The target is the UPF0225 protein A3750_17175 from Gammaproteobacteria.

Target sequence: MQSDLCPCGSNTLYSKCCGPIHLGAADAETAEALMRSRYCAFVKMDSGYLIRSWHESTRPSKLTLDATNWIGLKIKSTHKGLPADLEGWVEFVARYKIDGRAHRLKENSYFKKENGTWFYVSAVES

Starting binder: DDDDEDEDAAIRLMLRLFRNQDELERFMAEYRRRNGDDDDEEAVRRALRAAFDAAMRRKYPPTEAEELFRRLYPYLVRLMNGGFPFPFANF

Folding the sequences together gives this model.
């Protein structure tokens, strides 16, 4: 039933939201779209996509994913990150569970656009 | 309620210490190197403090570093015991 909805909270089917971006059939046109696609890649344990969308300046030499139970994402604000921009900031709250308890993680992520492609760089201070 | 807020704040602070999985693994390796499987609480605290000091990317005044470590200590203990998965939100 709801297993086909995109985990990013867009209330759209995965196949019409982050799925095409993961498959390389579409590009993330904004920093927010990239951020949502990376959140979904964490949910789906898609380390290959995460490495491909990571800016080389901060990309880890290896990527080990744990099975964190991500249960929700909400975008709080964005700064720049539009199709014409070369940088973008996305502030969000992500929810996850540990031992049956829900927790919230609030972050501000920084993105750069190079040669028409958005990349995740790092968390930054708000 | 209050516990949730304190935990959320501690996670945000730890994400400034460990930007990605590689940095966290380096911290854990340094801790294991120093601890040698000693379960004594004082030995654990000393080893964690040393690994913490090695992980800091900038220099803090000694009192500030001690306060930060004191705040993080119970969460670092949970982290190294595997009862507190560290959620990298690199998205």
């Amino acid at each position: 039933m709801q297993s086909d909805l995109c985990p990013c909270g867009s209330n759209t089917l995965y196949s019409k939201c982050c799925g095409p971006i993961h498959l390389g059939a579409a590009d993330a046109e904004t920093a927010e779209a990239l951020m949502r696609s990376r959140y979904c890649a964490f949910v789906k344990m898609d380390s290959g996509y995460l490495i491909r969308s990571w800016h080389e300046s901060t990309r880890p030499s290896k990527l080990t994913l744990d099975a964190t139970n991500w249960i929700g994402l909400k975008i709080k604000s964005t700064h720049k990150g539009l199709p014409a921009d070369l940088e973008g900031w996305v502030e969000f709250v992500a929810r996850y569970k540990i031992d049956g308890r829900a927790h919230r993680l609030k972050e501000n992520s920084y993105f750069k656009k190079e040669n028409g492609t958005w990349f995740y760089v790092s968390a930054v201070e708000s | 309620d209050d516990d949730d807020e304190d935990e959320d704040a501690a996670i945000r602070l730890m994400l400034r210490l460990f930007r990605n999985q590689d940095e966290l693994e380096r911290f854990m390796a340094e801790y294991r190197r120093r601890n040698g499987d000693d379960d004594d609480e004082e030995a654990v605290r000393r080893a964690l403090r040393a690994a913490f000091d090695a992980a800091m990317r900038r220099k803090y005044p000694p009192t500030e570093a001690e306060e930060l470590f004191r705040r993080l200590y119970p969460y670092l203990v949970r982290l190294m015991n595997g009862g507190f998965p560290f959620p990298f939100a690199n998205f």

All structures and outcomes here are computed, so calling a mutant stronger or weaker reflects a prediction about its interface and not a measured affinity.

What happens on changing the binder's phenylalanine 91 to tryptophan? This C-terminal residue nestles among the target's Met35, Arg38, Tyr39, Phe42, Trp70, Phe92 and Ala94, and its backbone hydrogen bonds to Ser109.

The substitution is expected to hurt, and the starting design stays. The mutant cannot be placed reliably on the target, perhaps because the larger indole ring overfills this mostly hydrophobic pocket.

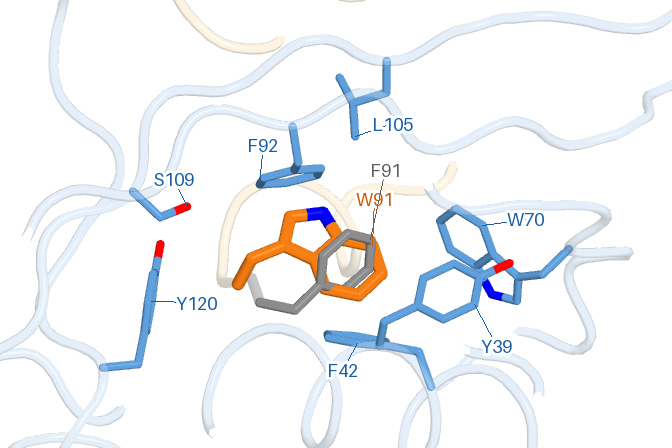
Phenylalanine 91 to tryptophan, with the old side chain gray, the new one orange, and target residues including Tyr39, Phe42 and Trp70 blue. Throughout, dashed lines are the polar contacts of just the one model drawn; the text counts only contacts that most of the models share.

Binder Asp22, in the second helix, rests against target Pro60 and hydrogen bonds to both the backbone and side chain of Ser61. How does changing aspartate 22 to tyrosine fare?

This mutant is expected to be a weaker binder and is set aside. Its binding position is uncertain, but a bulky ring probably cannot reproduce the short carboxylate's hydrogen bonds.

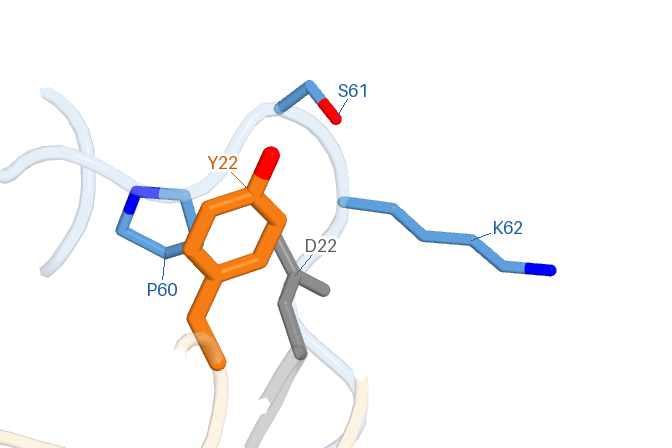
Aspartate 22 to tyrosine, beside target Pro60, Ser61 and Lys62.

In the binder's first helix, Asp8 only grazes target His103 and Arg104. What follows from changing aspartate 8 to glutamate?

It is expected to help, and Glu8 joins the best design so far. The new side chain lies against target Arg104 and forms a salt bridge with it, suggesting that the extra methylene brings the charge within reach. Binder Arg16, Asn20 and Gln21 also gain hydrogen bonds to the target backbone at Val124, Thr58 and Thr64, respectively.

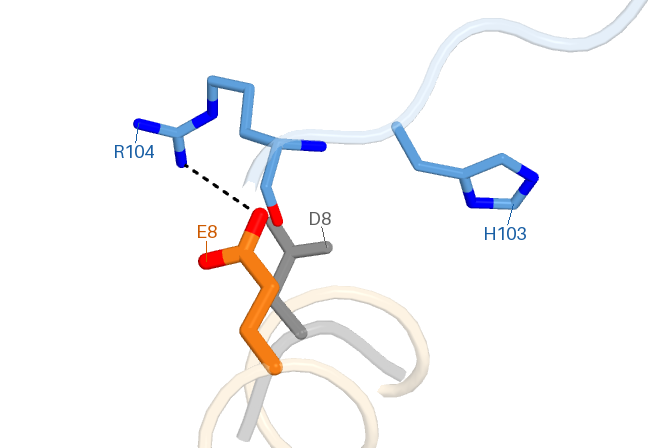
Aspartate 8 to glutamate, near target His103 and Arg104.

What about changing glutamine 21 to lysine? In the binder's second helix, Gln21 touches target Thr64 and hydrogen bonds to its backbone.

A weaker binder is expected, so glutamine stays. Lysine hardly meets Thr64, and contacts shift elsewhere, with binder Arg16 losing a salt bridge to target Glu107. A neutral amide seems to suit this stretch of backbone better than a long, charged side chain.

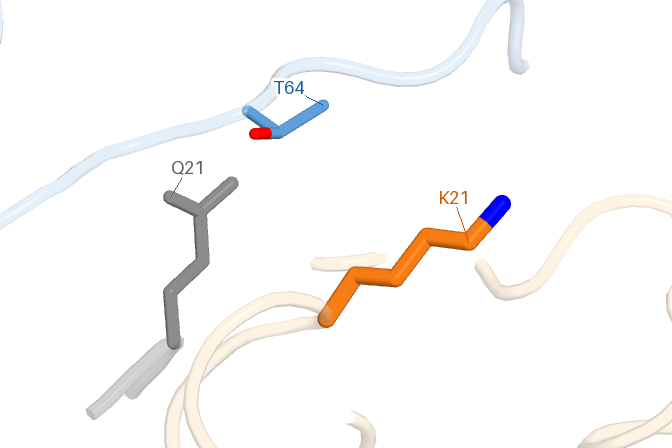
Glutamine 21 to lysine near target Thr64, with the old binder laid onto the new pose.

Binder Glu23, also in the second helix, has no lasting contact with the target. Does changing glutamate 23 to aspartate matter?

The substitution is expected to hurt and is dropped. Asp23 makes no steady contact either, so its own contacts do not explain the result. Neighboring Gln21 and Asp22 lose some of their hold on target Thr64 and Ser61, possibly because aspartate supports the helix less well.

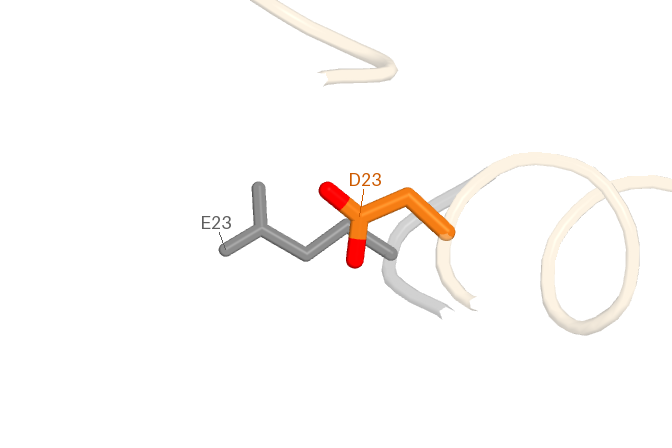
Glutamate 23 to aspartate, with no target residue close enough to draw.

How does the binder respond to changing aspartate 22 to glutamate? In the best design so far, Asp22 touches target Pro60 and Ser61 and hydrogen bonds to the latter.

The mutant is expected to bind more weakly, and Asp22 remains. Glutamate keeps the same local contacts, but binder Leu15 and Arg16 lose interactions with target Glu107, and Arg16 trades its hydrogen bond to target Val124 for a salt bridge with Glu125. Accommodating the longer side chain may displace the first helix.

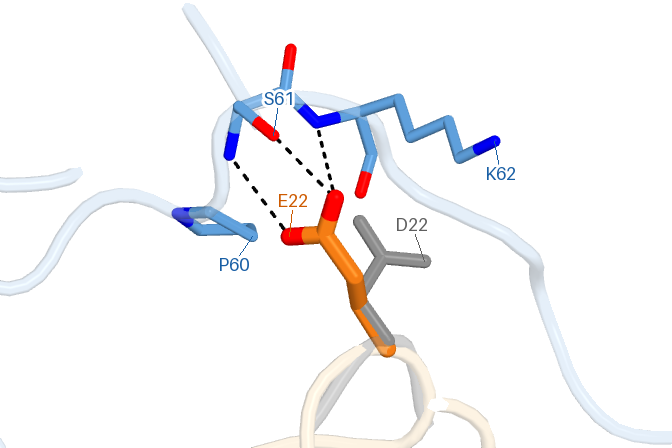
Aspartate 22 to glutamate near target Pro60, Ser61 and Lys62, with the old binder laid onto the new pose.

Arg12, in the binder's first helix, lies along target Lys106 and hydrogen bonds to its backbone. What is the effect of changing arginine 12 to methionine?

This is expected to hurt badly, so arginine is kept. No dependable bound arrangement emerges. Methionine is long and flexible but has neither the charge nor the hydrogen bond donors of arginine, which may account for the loss.

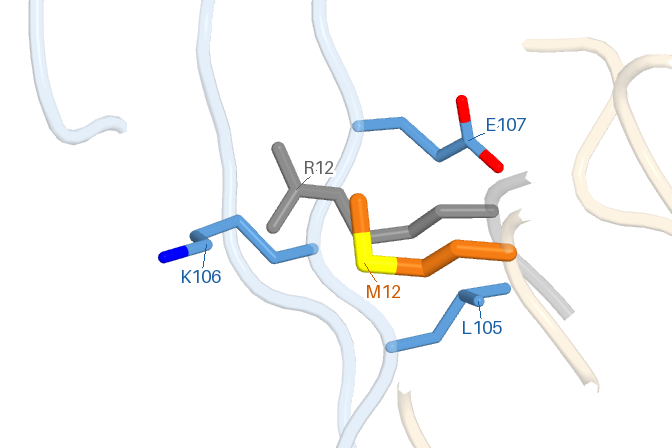
Arginine 12 to methionine, alongside target Leu105, Lys106 and Glu107.

What comes of changing asparagine 90 to isoleucine in the binder's tail? Asn90 touches target Phe42, Trp54 and Tyr120, hydrogen bonding to Tyr120 and, through its own backbone, to Arg38.

A much weaker binder is expected, and the substitution is discarded. The modelled complex is too uncertain to read. Despite the aromatic surroundings, a branched hydrocarbon may fit poorly where a flat, polar amide sits.

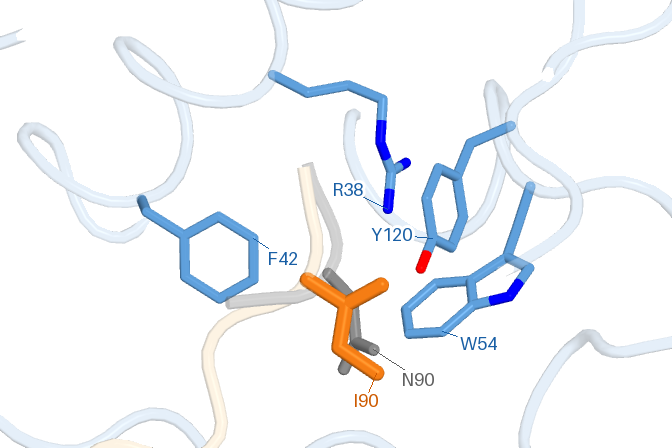
Asparagine 90 to isoleucine, among target Arg38, Phe42, Trp54 and Tyr120.

Binder Glu8 leans on target Arg104 and pairs with its charge. How does changing glutamate 8 to serine turn out?

It is expected to hurt greatly, leaving no trustworthy placement, and Glu8 is retained. Serine cannot form the salt bridge. Since the original aspartate makes little contact yet allows a defined complex, losing the negative charge itself may also matter.

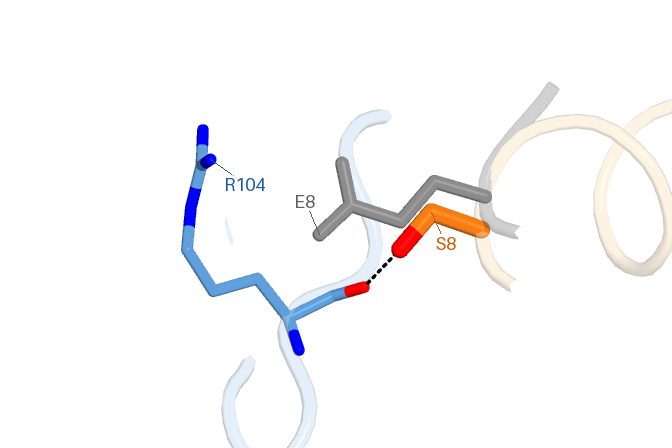
Glutamate 8 to serine, next to target Arg104.

What if the substitution is phenylalanine 91 to valine? The binder's terminal ring still occupies the pocket that includes target Tyr39, Phe42, Trp70 and Phe92.

This mutant is expected to be a far weaker binder and is not kept. Its contacts cannot be assigned with confidence, but valine is probably too small to fill the pocket and offers no ring to the aromatic lining.

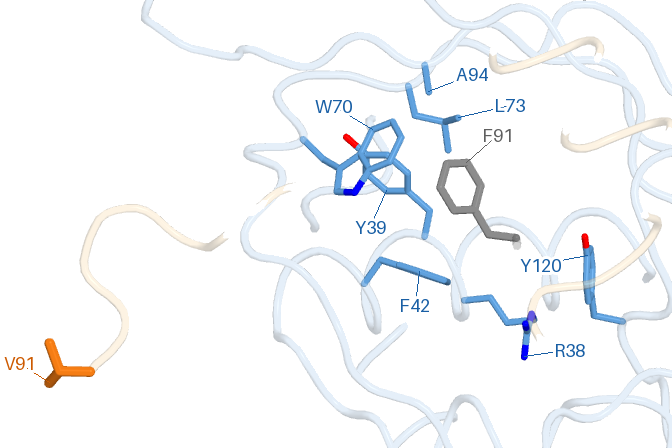
Phenylalanine 91 to valine, laid onto the earlier design's pose, near target Tyr39, Phe42 and Trp70.

With binder Phe91 in that same pocket, what results from changing phenylalanine 91 to proline?

Binding is expected to be much weaker, so phenylalanine stays. The prediction settles on no clear complex. Proline likely leaves the pocket largely empty while also restricting the backbone of the tail.

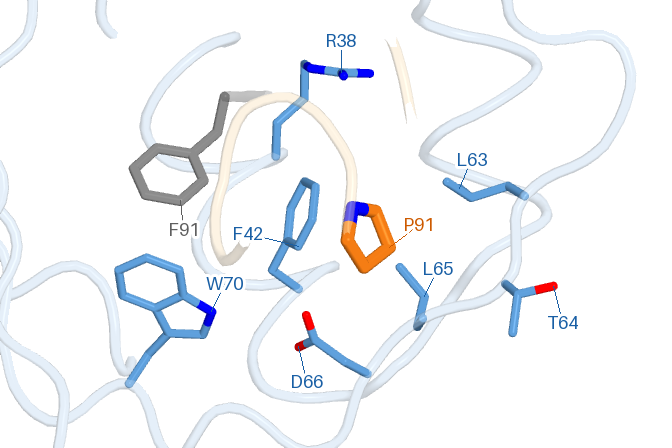
Phenylalanine 91 to proline, laid onto the earlier design's pose, near target Arg38, Phe42 and Trp70.

Leu15, in the binder's first helix, contacts target Leu105 and Glu107. What does changing leucine 15 to arginine do?

The substitution is expected to help, and this mutant becomes the best design so far. Arg15 keeps both contacts and adds a salt bridge with Glu107. It plausibly suits this mixed surface by offering a hydrocarbon stem to the leucine and a positive tip to the glutamate. Among other shifts, binder Arg16 gives up its own bridge to Glu107 and settles against target Ala123 and Val124, while the backbone of binder Pro85 gains a hydrogen bond to target Tyr96.

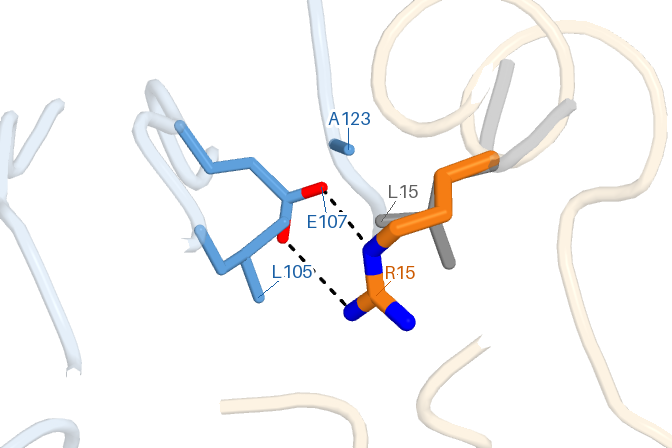
Leucine 15 to arginine, with target Leu105, Glu107 and Ala123.

How does changing alanine 89 to valine play out? In the binder's tail, Ala89 sits against target Phe42 and Trp70.

It is expected to hurt severely, and alanine is kept. The mutant has no well-defined position on the target. The space beside these rings may admit a methyl group but not a branched side chain.

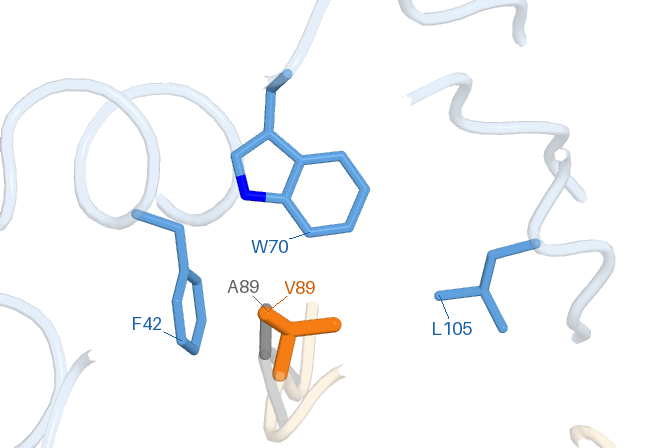
Alanine 89 to valine, near target Phe42, Trp70 and Leu105.

And what of changing the binder's alanine 89 to phenylalanine, where the methyl group meets those same target rings, Phe42 and Trp70?

A far weaker binder is expected here too, so Ala89 stands. Again there is no reliable complex to inspect. Together with valine, this suggests that crowding outweighs any benefit from aromatic stacking.

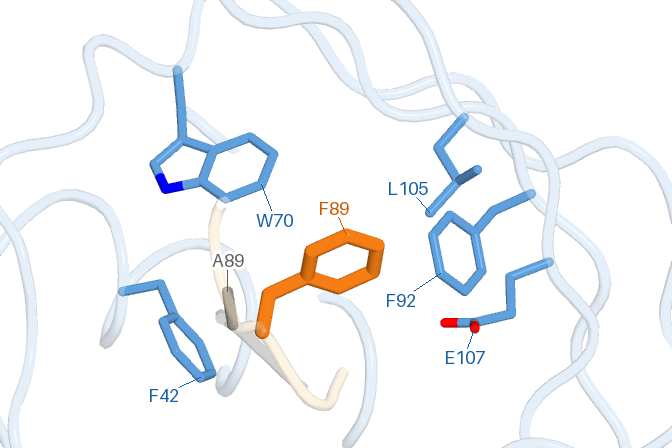
Alanine 89 to phenylalanine, near target Phe42, Trp70 and Phe92.

Phe88, also in the binder's tail, rests on target Asp66. What is the result of changing phenylalanine 88 to leucine?

The mutant is expected to be a much stronger binder and takes over as the best design so far. Leu88 still touches Asp66 and now hydrogen bonds to it through the binder backbone, while binder Arg12 gains a hydrogen bond to target Ser126. The smaller side chain may let the tail lie closer to the target loop.

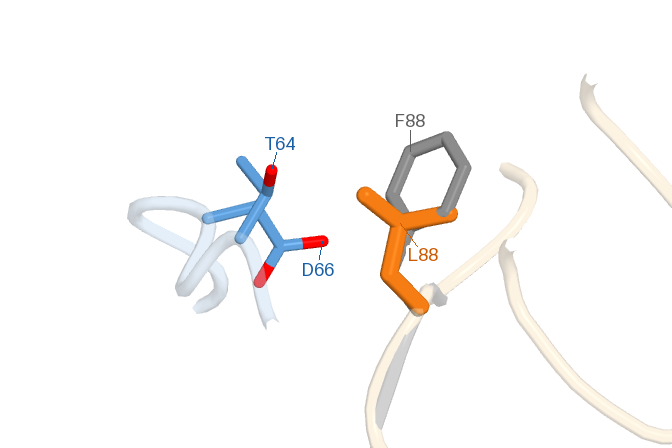
Phenylalanine 88 to leucine, beside target Thr64 and Asp66.

Binder Arg15 spans target Leu105 and Glu107, forming a salt bridge with the latter. Where does changing arginine 15 to serine lead?

This is expected to hurt a great deal, and arginine remains. Serine hydrogen bonds to Glu107 but loses the salt bridge and the Leu105 contact, and binder Leu88 parts from target Asp66. New salt bridges from binder Arg16 and Arg58 to target Glu125 apparently cannot compensate. Both length and charge seem useful at position 15.

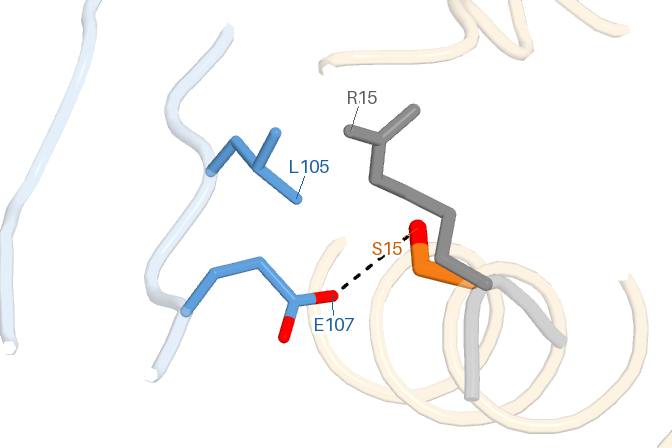
Arginine 15 to serine, with target Leu105 and Glu107.

What happens on changing aspartate 22 to proline? Binder Asp22 still meets target Pro60 and Ser61, with hydrogen bonds to the serine.

A much weaker binder is expected, and the substitution is left behind. Pro22 touches only Pro60, and binder Arg19 loses contact with target Ser122. The likely cause is that proline has no polar side chain to hold Ser61.

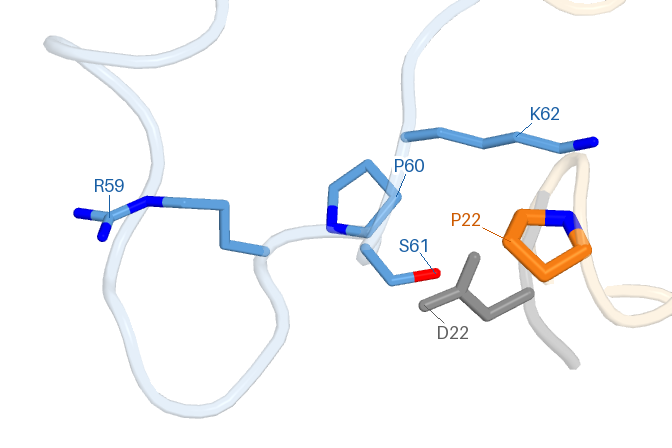
Aspartate 22 to proline, beside target Arg59, Pro60, Ser61 and Lys62.

The best design overall combines aspartate 8 to glutamate, leucine 15 to arginine and phenylalanine 88 to leucine. Its interface is modelled with confidence, and it is expected to be a far stronger binder than the starting design.

Final binder: DDDDEDEEAAIRLMRRLFRNQDELERFMAEYRRRNGDDDDEEAVRRALRAAFDAAMRRKYPPTEAEELFRRLYPYLVRLMNGGFPFPLANF

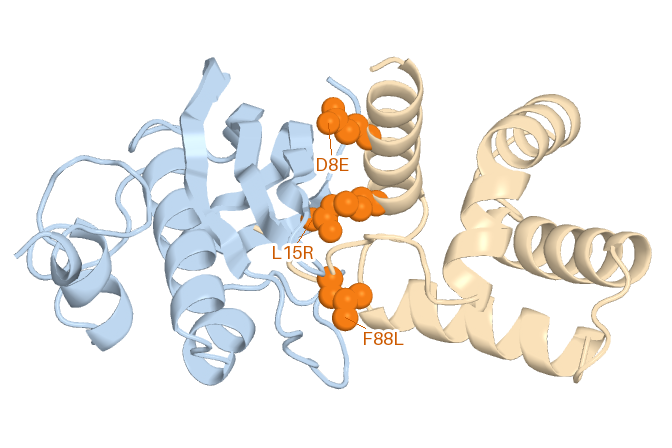
The whole final complex, with the target pale blue, the binder pale orange, and side chains that differ from the start as orange spheres.

Against this target, the predictions favor a binder with a closely fitted tail. Phe91 fills the target's aromatic pocket, where tryptophan, valine and proline all fare worse. Binder position 90 favors asparagine over isoleucine, position 89 a small alanine over valine or phenylalanine, and position 88 leucine over phenylalanine.

Along the binder's first helix, the predictions favor long, charged side chains that complement the target's strand: Glu8 for target Arg104, Arg12 for the backbone of target Lys106 and the charge of Glu91, and Arg15 for target Leu105 and Glu107. The uncharged alternatives tried at these positions are all disfavored.

In the second helix, they favor polar groups of a particular reach, with binder Gln21 bonding to target Thr64 and binder Asp22 to target Ser61. On these predictions, the things to avoid there are lysine at 21, a longer, bulkier or nonpolar residue at 22, and aspartate at 23, even though that position has no steady contact with the target.